# Side-chain changes in a minibinder against EspH

The target was the ESX-1 secretion-associated protein EspH from *Mycolicibacterium*.

Target sequence: MWTMSRSWDDADDVGIERERSELEALDACHAPDEDPPIGPADKTVPTLLFTATNPPGTVSATALIDGRILRVDLSPGVAAFTAQELSDEIALITSLARAQASAAQHVLITEFMARLGHDRVSTRGILEFEIGLPSPESVRKRRAESFAARDHLYTC

Starting binder sequence: DENEFFILLVKVLIRRMRRNIGKNKERVRVLFSFAEPLLDALKKNGELGEEAKKFEAEFEEIKKRAQ

Structure prediction before any mutation:
Amino acid sequence: MWTMSRSWDDADDVGIERERSELEALDACHAPDEDPPIGPADKTVPTLLFTATNPPGTVSATALIDGRILRVDLSPGVAAFTAQELSDEIALITSLARAQASAAQHVLITEFMARLGHDRVSTRGILEFEIGLPSPESVRKRRAESFAARDHLYTC
Amino acid sequence: DENEFFILLVKVLIRRMRRNIGKNKERVRVLFSFAEPLLDALKKNGELGEEAKKFEAEFEEIKKRAQ
Repeated sequence: MWTMSRSWDDADDVGIERERSELEALDACHAPDEDPPIGPADKTVPTLLFTATNPPGTVSATALIDGRILRVDLSPGVAAFTAQELSDEIALITSLARAQASAAQHVLITEFMARLGHDRVSTRGILEFEIGLPSPESVRKRRAESFAARDHLYTC
Repeated sequence: DENEFFILLVKVLIRRMRRNIGKNKERVRVLFSFAEPLLDALKKNGELGEEAKKFEAEFEEIKKRAQ
């Protein structure tokens, strides 16, 4: 019982929407009523993609602005990982891609609320600490810390 | 286009609210506080009236389920 879909839904509580694992098939799509992806070039609908890659370059994940994982890319170099190590790496990288999308949401919501007259500092605080939408700086810090903690996997 | 970003953000907020229904009432309430001003901005843009009506219906459904 590791269906992260319920945990993905609850992952709003972990402060970063990093909910991509090798069980991408279990990424329940978090929202069954999701819109179609990328619109046509006519009137250019913004297409925002967020890619995270581990330091060796062997695992990459790309998320849409809403946190859905569009794809995970694995290079042949992943053969150096055990199955458990690869599983954990995919989970981390997908979670980082989602966190980057969440940081973009943080910025966009802050900017639009400011245009409506709301204080930026107050908005950012609520987004990050009440809702769990991390700032771009928080995501960069978490990515750096995560990779540092896993350095034993990346050296050699 | 700014309106397309508003539509995307409202959809994201609705999705987050639905994930938290029955789990975290306070988070649903806070998410509403962001979603309502964005929806109001969309309603003032007459070009997106149908989309805004769809979102209003979703907001009312979520509001009932969150109570």

All structures and binding effects were predicted by computation rather than measured.

## 1. K23->H/V30->T

With K23->H/V30->T, the binder's engagement with the target was predicted to be preserved. Loop residue 23 lost its salt bridge to target D10, while T30, in helix 2, lay against target I131 as the similarly shaped valine had. The salt bridge appeared dispensable, and the starting design remained the running best.

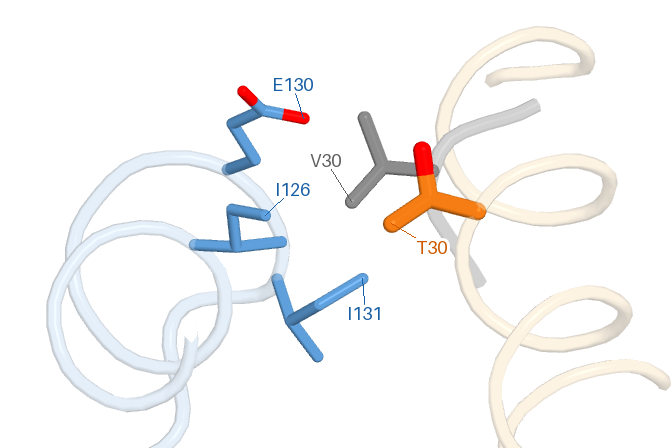
V30->T beside target I126, E130 and I131, with the old side chain gray, the new one orange and target residues blue. Each close-up shows one of several predicted models, with close polar atoms joined by dashes; the discussion ignores those that don't recur across predictions.

## 2. V12->H/K23->H

Relative to the running best, V12->H/K23->H made a far poorer predicted binder. V12, in helix 1, had rested against target Q105, but no reliable bound arrangement emerged to show the new contacts. Since H23 had been tolerated in design 1, the bulkier, more polar H12 was the likelier cause.

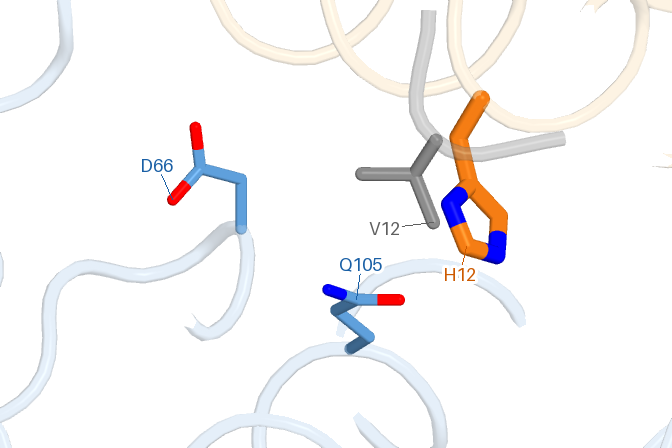
V12->H with target D66 and Q105.

## 3. L9->E

Bearing L9->E, the binder was predicted to bind less strongly. L9, in helix 1, had nestled against target L108, I109 and F112; glutamate kept only I109, and the binder shifted. This hydrophobic patch probably offered little compensation for stripping water from a carboxylate.

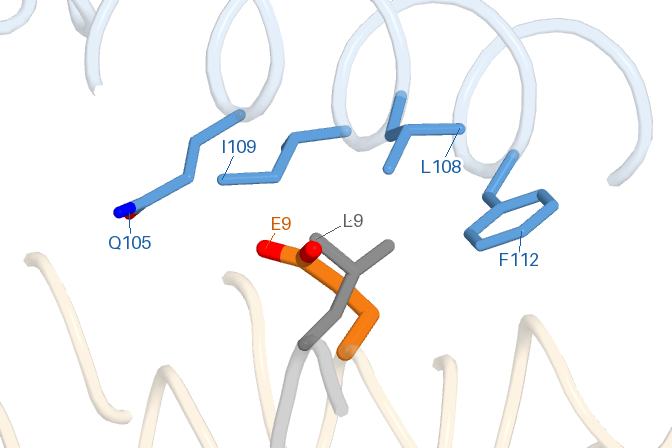
L9->E with target Q105, L108, I109 and F112.

## 4. F34->I

On taking F34->I, the binder showed enhanced predicted engagement. In helix 2, isoleucine retained phenylalanine's contacts with target M113, I126 and I131 but gave up I109, T123 and L127. The binder repositioned, bringing its L9 against target Q105 and its L38 from target F112 to M113. The smaller hydrophobic side chain may have let the helices seat better. This design became the running best.

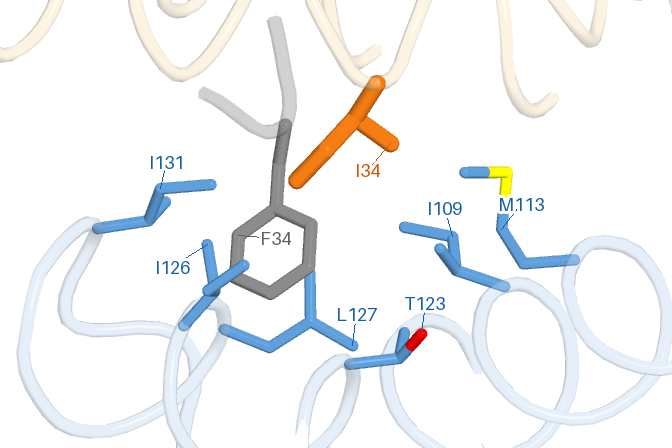
F34->I with target I109, M113, T123, I126, L127 and I131.

## 5. L31->Y/P37->I

Compared with the running best, L31->Y/P37->I gave a much poorer predicted binder. In helix 2, Y31 still met target I131, and I37 added target H118 to proline's contact with M113. Helix 1, however, lost contacts with target Q105, L108 and F112. The added bulk may have displaced the binder, though neither change was isolated.

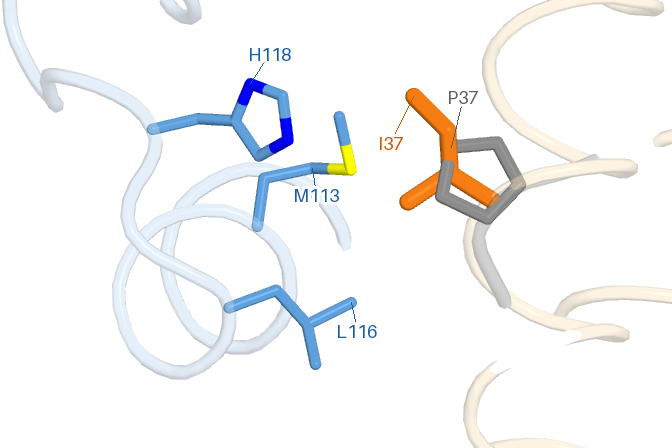
P37->I with target M113, L116 and H118, the old binder laid onto the new pose.

## 6. I7->V/R19->E

Carrying I7->V/R19->E, the binder was expected to bind more weakly. These helix 1 residues had only grazed target T44 and E34, respectively, and neither replacement held a contact. Reversing the charge near an acidic target residue may have been unfavorable, but such marginal contacts explained little.

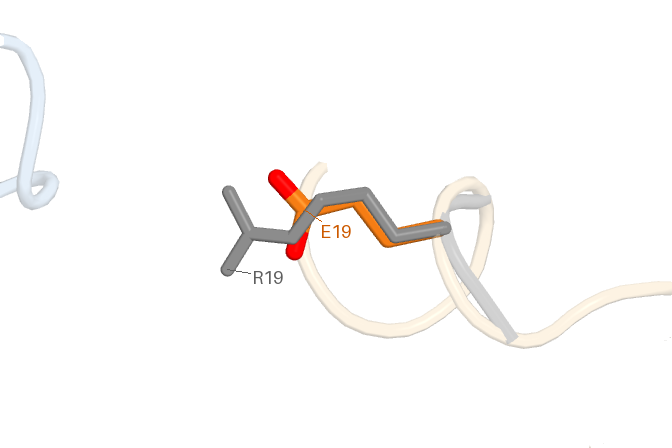
R19->E, the old binder laid onto the new pose, with no target residue near enough to draw.

## 7. F5->G/F6->D

Adopting F5->G/F6->D impaired predicted engagement. In helix 1, F5 had covered target P46, L48, L108 and F112, and F6 had also leaned on F112. Glycine made no lasting contact, and aspartate merely brushed target R115. Removing both rings probably uncovered the hydrophobic patch, and glycine may also have weakened the helix.

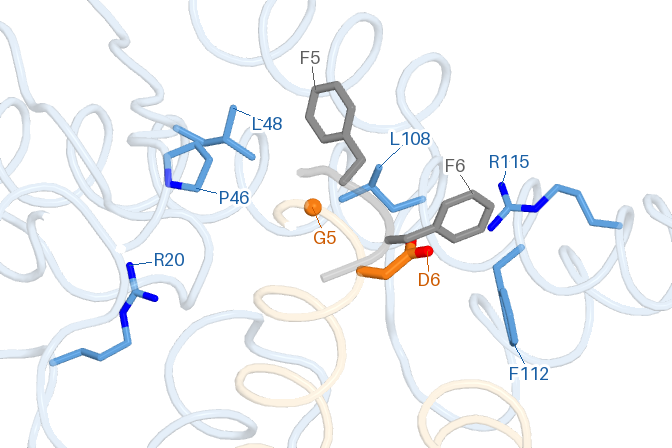
F5->G/F6->D with target P46, L48, L108, F112 and R115.

## 8. I7->T/K11->H

Against the running best, I7->T/K11->H yielded a poorer predicted binder. Position 7 lost its faint contact with target T44, while position 11 had no persistent partner before or after. The binder moved, and its R15 lost a hydrogen bond to the backbone of target D66. The changed residues' own contacts offered no clear explanation.

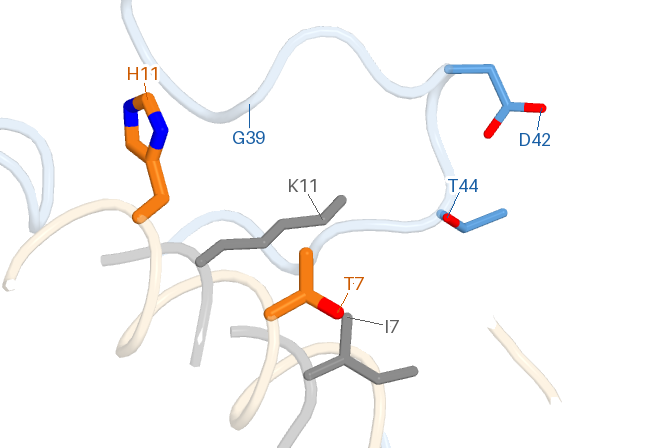
I7->T/K11->H with target G39, D42 and T44.

## 9. R19->K/A41->I

Bearing R19->K/A41->I, the binder had essentially unchanged predicted affinity. K19 kept the positive charge but not the slight contact with target E34. In helix 2, the larger I41 met target F112, whereas alanine had met L116. Binder L8 gained target L48 as binder F5 lost it, suggesting an even exchange of packing. Neither change was retained.

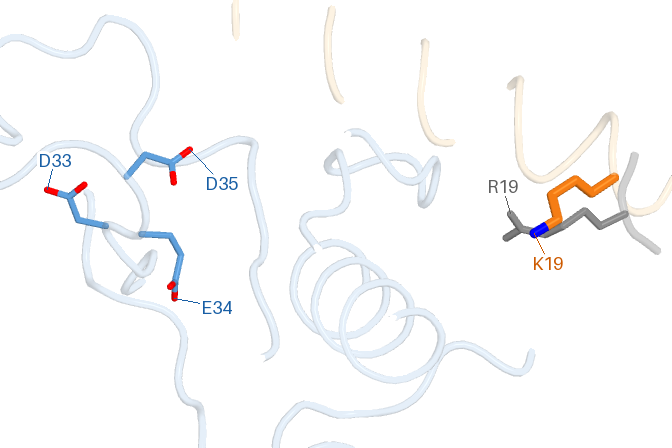
R19->K with target D33, E34 and D35.

## 10. V12->I/I34->P

With V12->I/I34->P, engagement was predicted to hold steady. I12 added target I65 to valine's contacts with D66 and Q105, while P34 kept target M113 and I131 but lost I126. Both positions remained nonpolar, although a gain at one could have masked a cost at the other. The running best stayed in place.

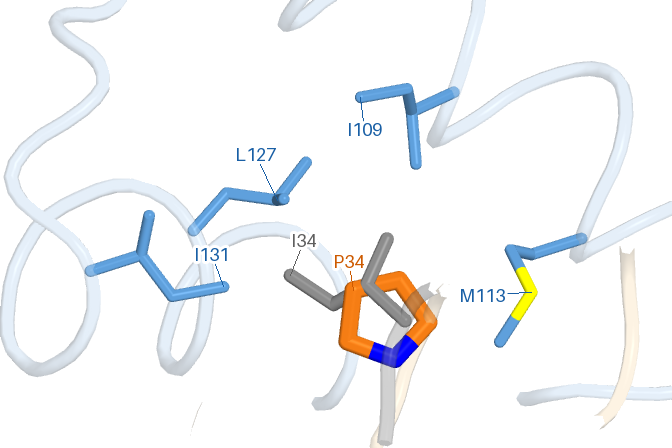
I34->P with target I109, M113, L127 and I131, the old binder laid onto the new pose.

## 11. F6->M/R15->V

Relative to the running best, F6->M/R15->V made a weaker predicted binder. M6 still touched target F112, but without an aromatic ring. V15, in helix 1, could not replace arginine's hydrogen bond to the backbone of target D66, and binder F5 slipped off target L108. Either change could have been responsible.

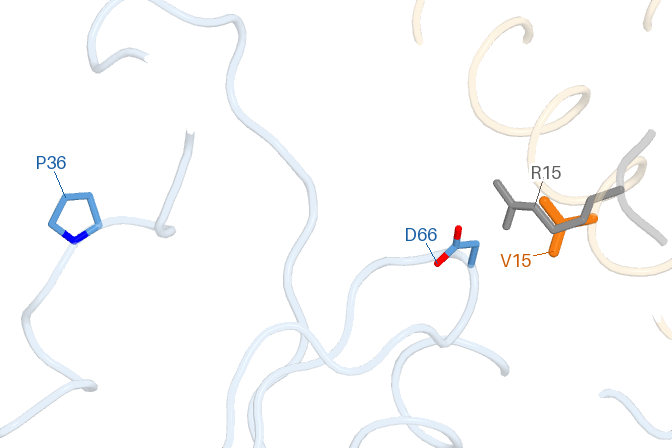
R15->V with target P36 and D66.

## 12. P37->V

Carrying P37->V, the binder was expected to bind about as strongly. Valine kept proline's contact with target M113 and reached H118, yet the change earned no place in the running best. Tolerance of a branched residue here hinted that design 5 had suffered from Y31, or from isoleucine's extra bulk.

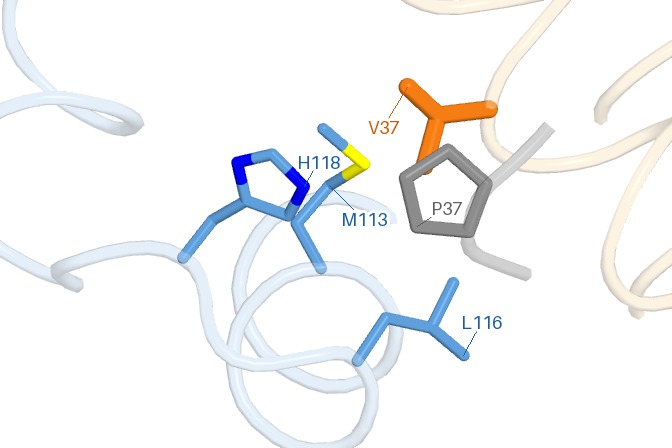
P37->V with target M113, L116 and H118.

## 13. L38->E

Taking on L38->E severely impaired predicted engagement. Glutamate lay against target M113, as this helix 2 leucine had, while neighboring binder P37 lost that contact. A charge on this nonpolar surface was probably costly, and new hydrogen bonds from binder R16 to target S102 and Q105 did not compensate.

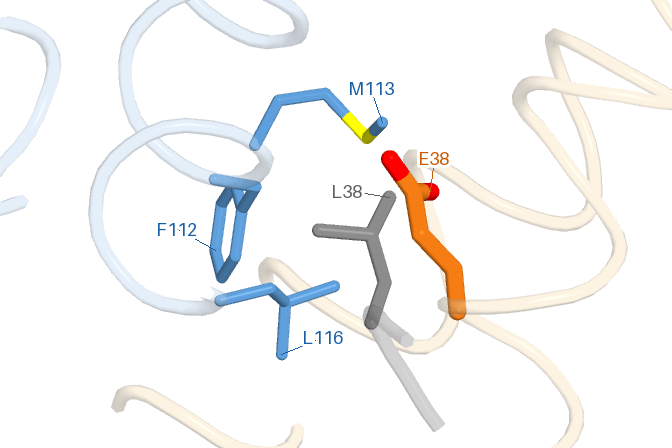
L38->E with target F112, M113 and L116.

## 14. L9->I/L31->E

Compared with the running best, L9->I/L31->E produced a better predicted binder. I9 preserved leucine's contacts with target Q105, L108, I109 and F112, and E31 still lay against target I131. As the binder shifted, its L13 reached target I109 and its R16 hydrogen-bonded to the backbone of target I131. This reseating may have explained the gain, which could not be assigned to either change. Both entered the running best.

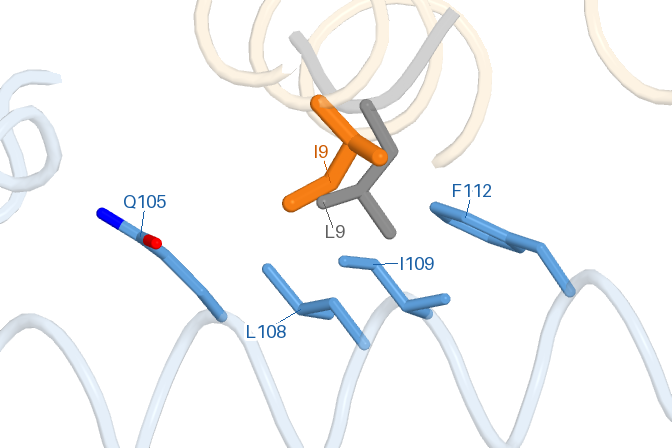
L9->I with target Q105, L108, I109 and F112.

## 15. F6->Y

Bearing F6->Y, the binder was predicted to bind with similar strength. Tyrosine rested on target F112 as phenylalanine had, suggesting that the ring served equally well and the hydroxyl added little. F6 was kept.

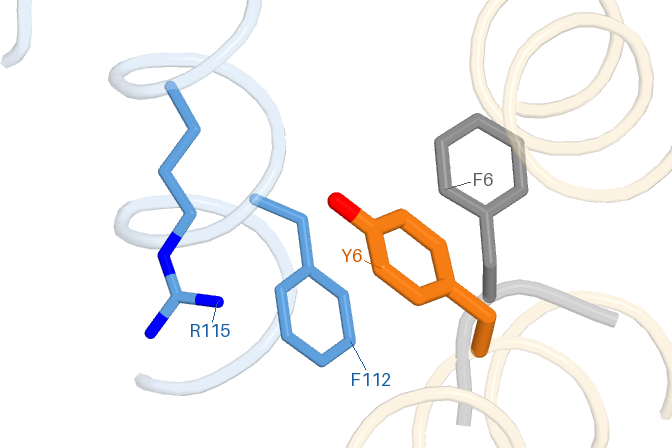
F6->Y with target F112 and R115.

## 16. R15->D

With R15->D, predicted engagement was preserved. Arginine had formed a salt bridge with target D66 while lying near the similarly charged R68. Aspartate shed both interactions and instead faced repulsion from D66. Mixed charges here may have left arginine little net advantage, which also cautioned against blaming its loss in design 11. R15 was kept.

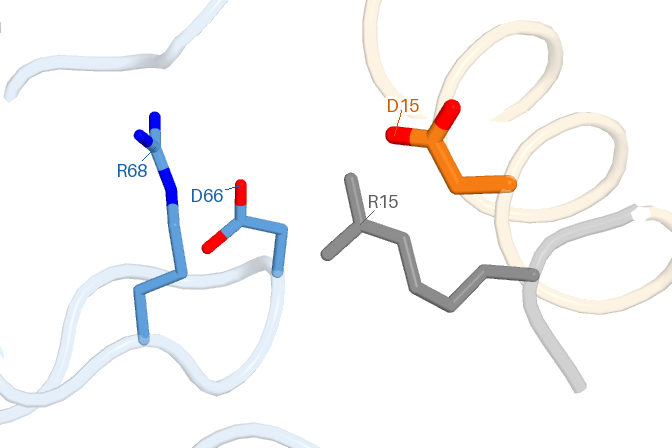
R15->D with target D66 and R68.

## The best design and the target's preferences

Design 14, carrying L9->I/L31->E/F34->I, was the best overall, with a confidently modelled interface and far better predicted binding than the start.

Final binder sequence: DENEFFILIVKVLIRRMRRNIGKNKERVRVEFSIAEPLLDALKKNGELGEEAKKFEAEFEEIKKRAQ

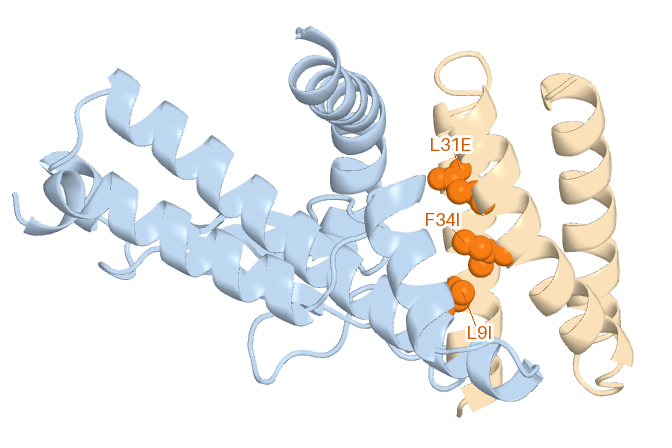
The final complex, with the target pale blue, the binder pale orange and side chains differing from the start as orange spheres.

The predictions favored nonpolar coverage of the target's helical surface at L108, I109, F112 and M113. On helix 1, this meant an aliphatic residue at binder position 9 and, on less direct evidence, aromatic rings at 5 and 6 and valine or isoleucine at 12, facing target Q105. On helix 2, they favored isoleucine over phenylalanine at 34 and leucine at 38, both against target M113, with proline or valine acceptable at 37.

Salt bridges from binder positions 15 and 23 appeared dispensable, and position 31 accommodated glutamate beside target I131. The predictions argued most clearly against glutamate at 9 or 38. More tentatively, because these changes came in pairs, they disfavored histidine at 12, added bulk at 31 and 37 together, replacement of I7, and removal of the rings at 5 and 6.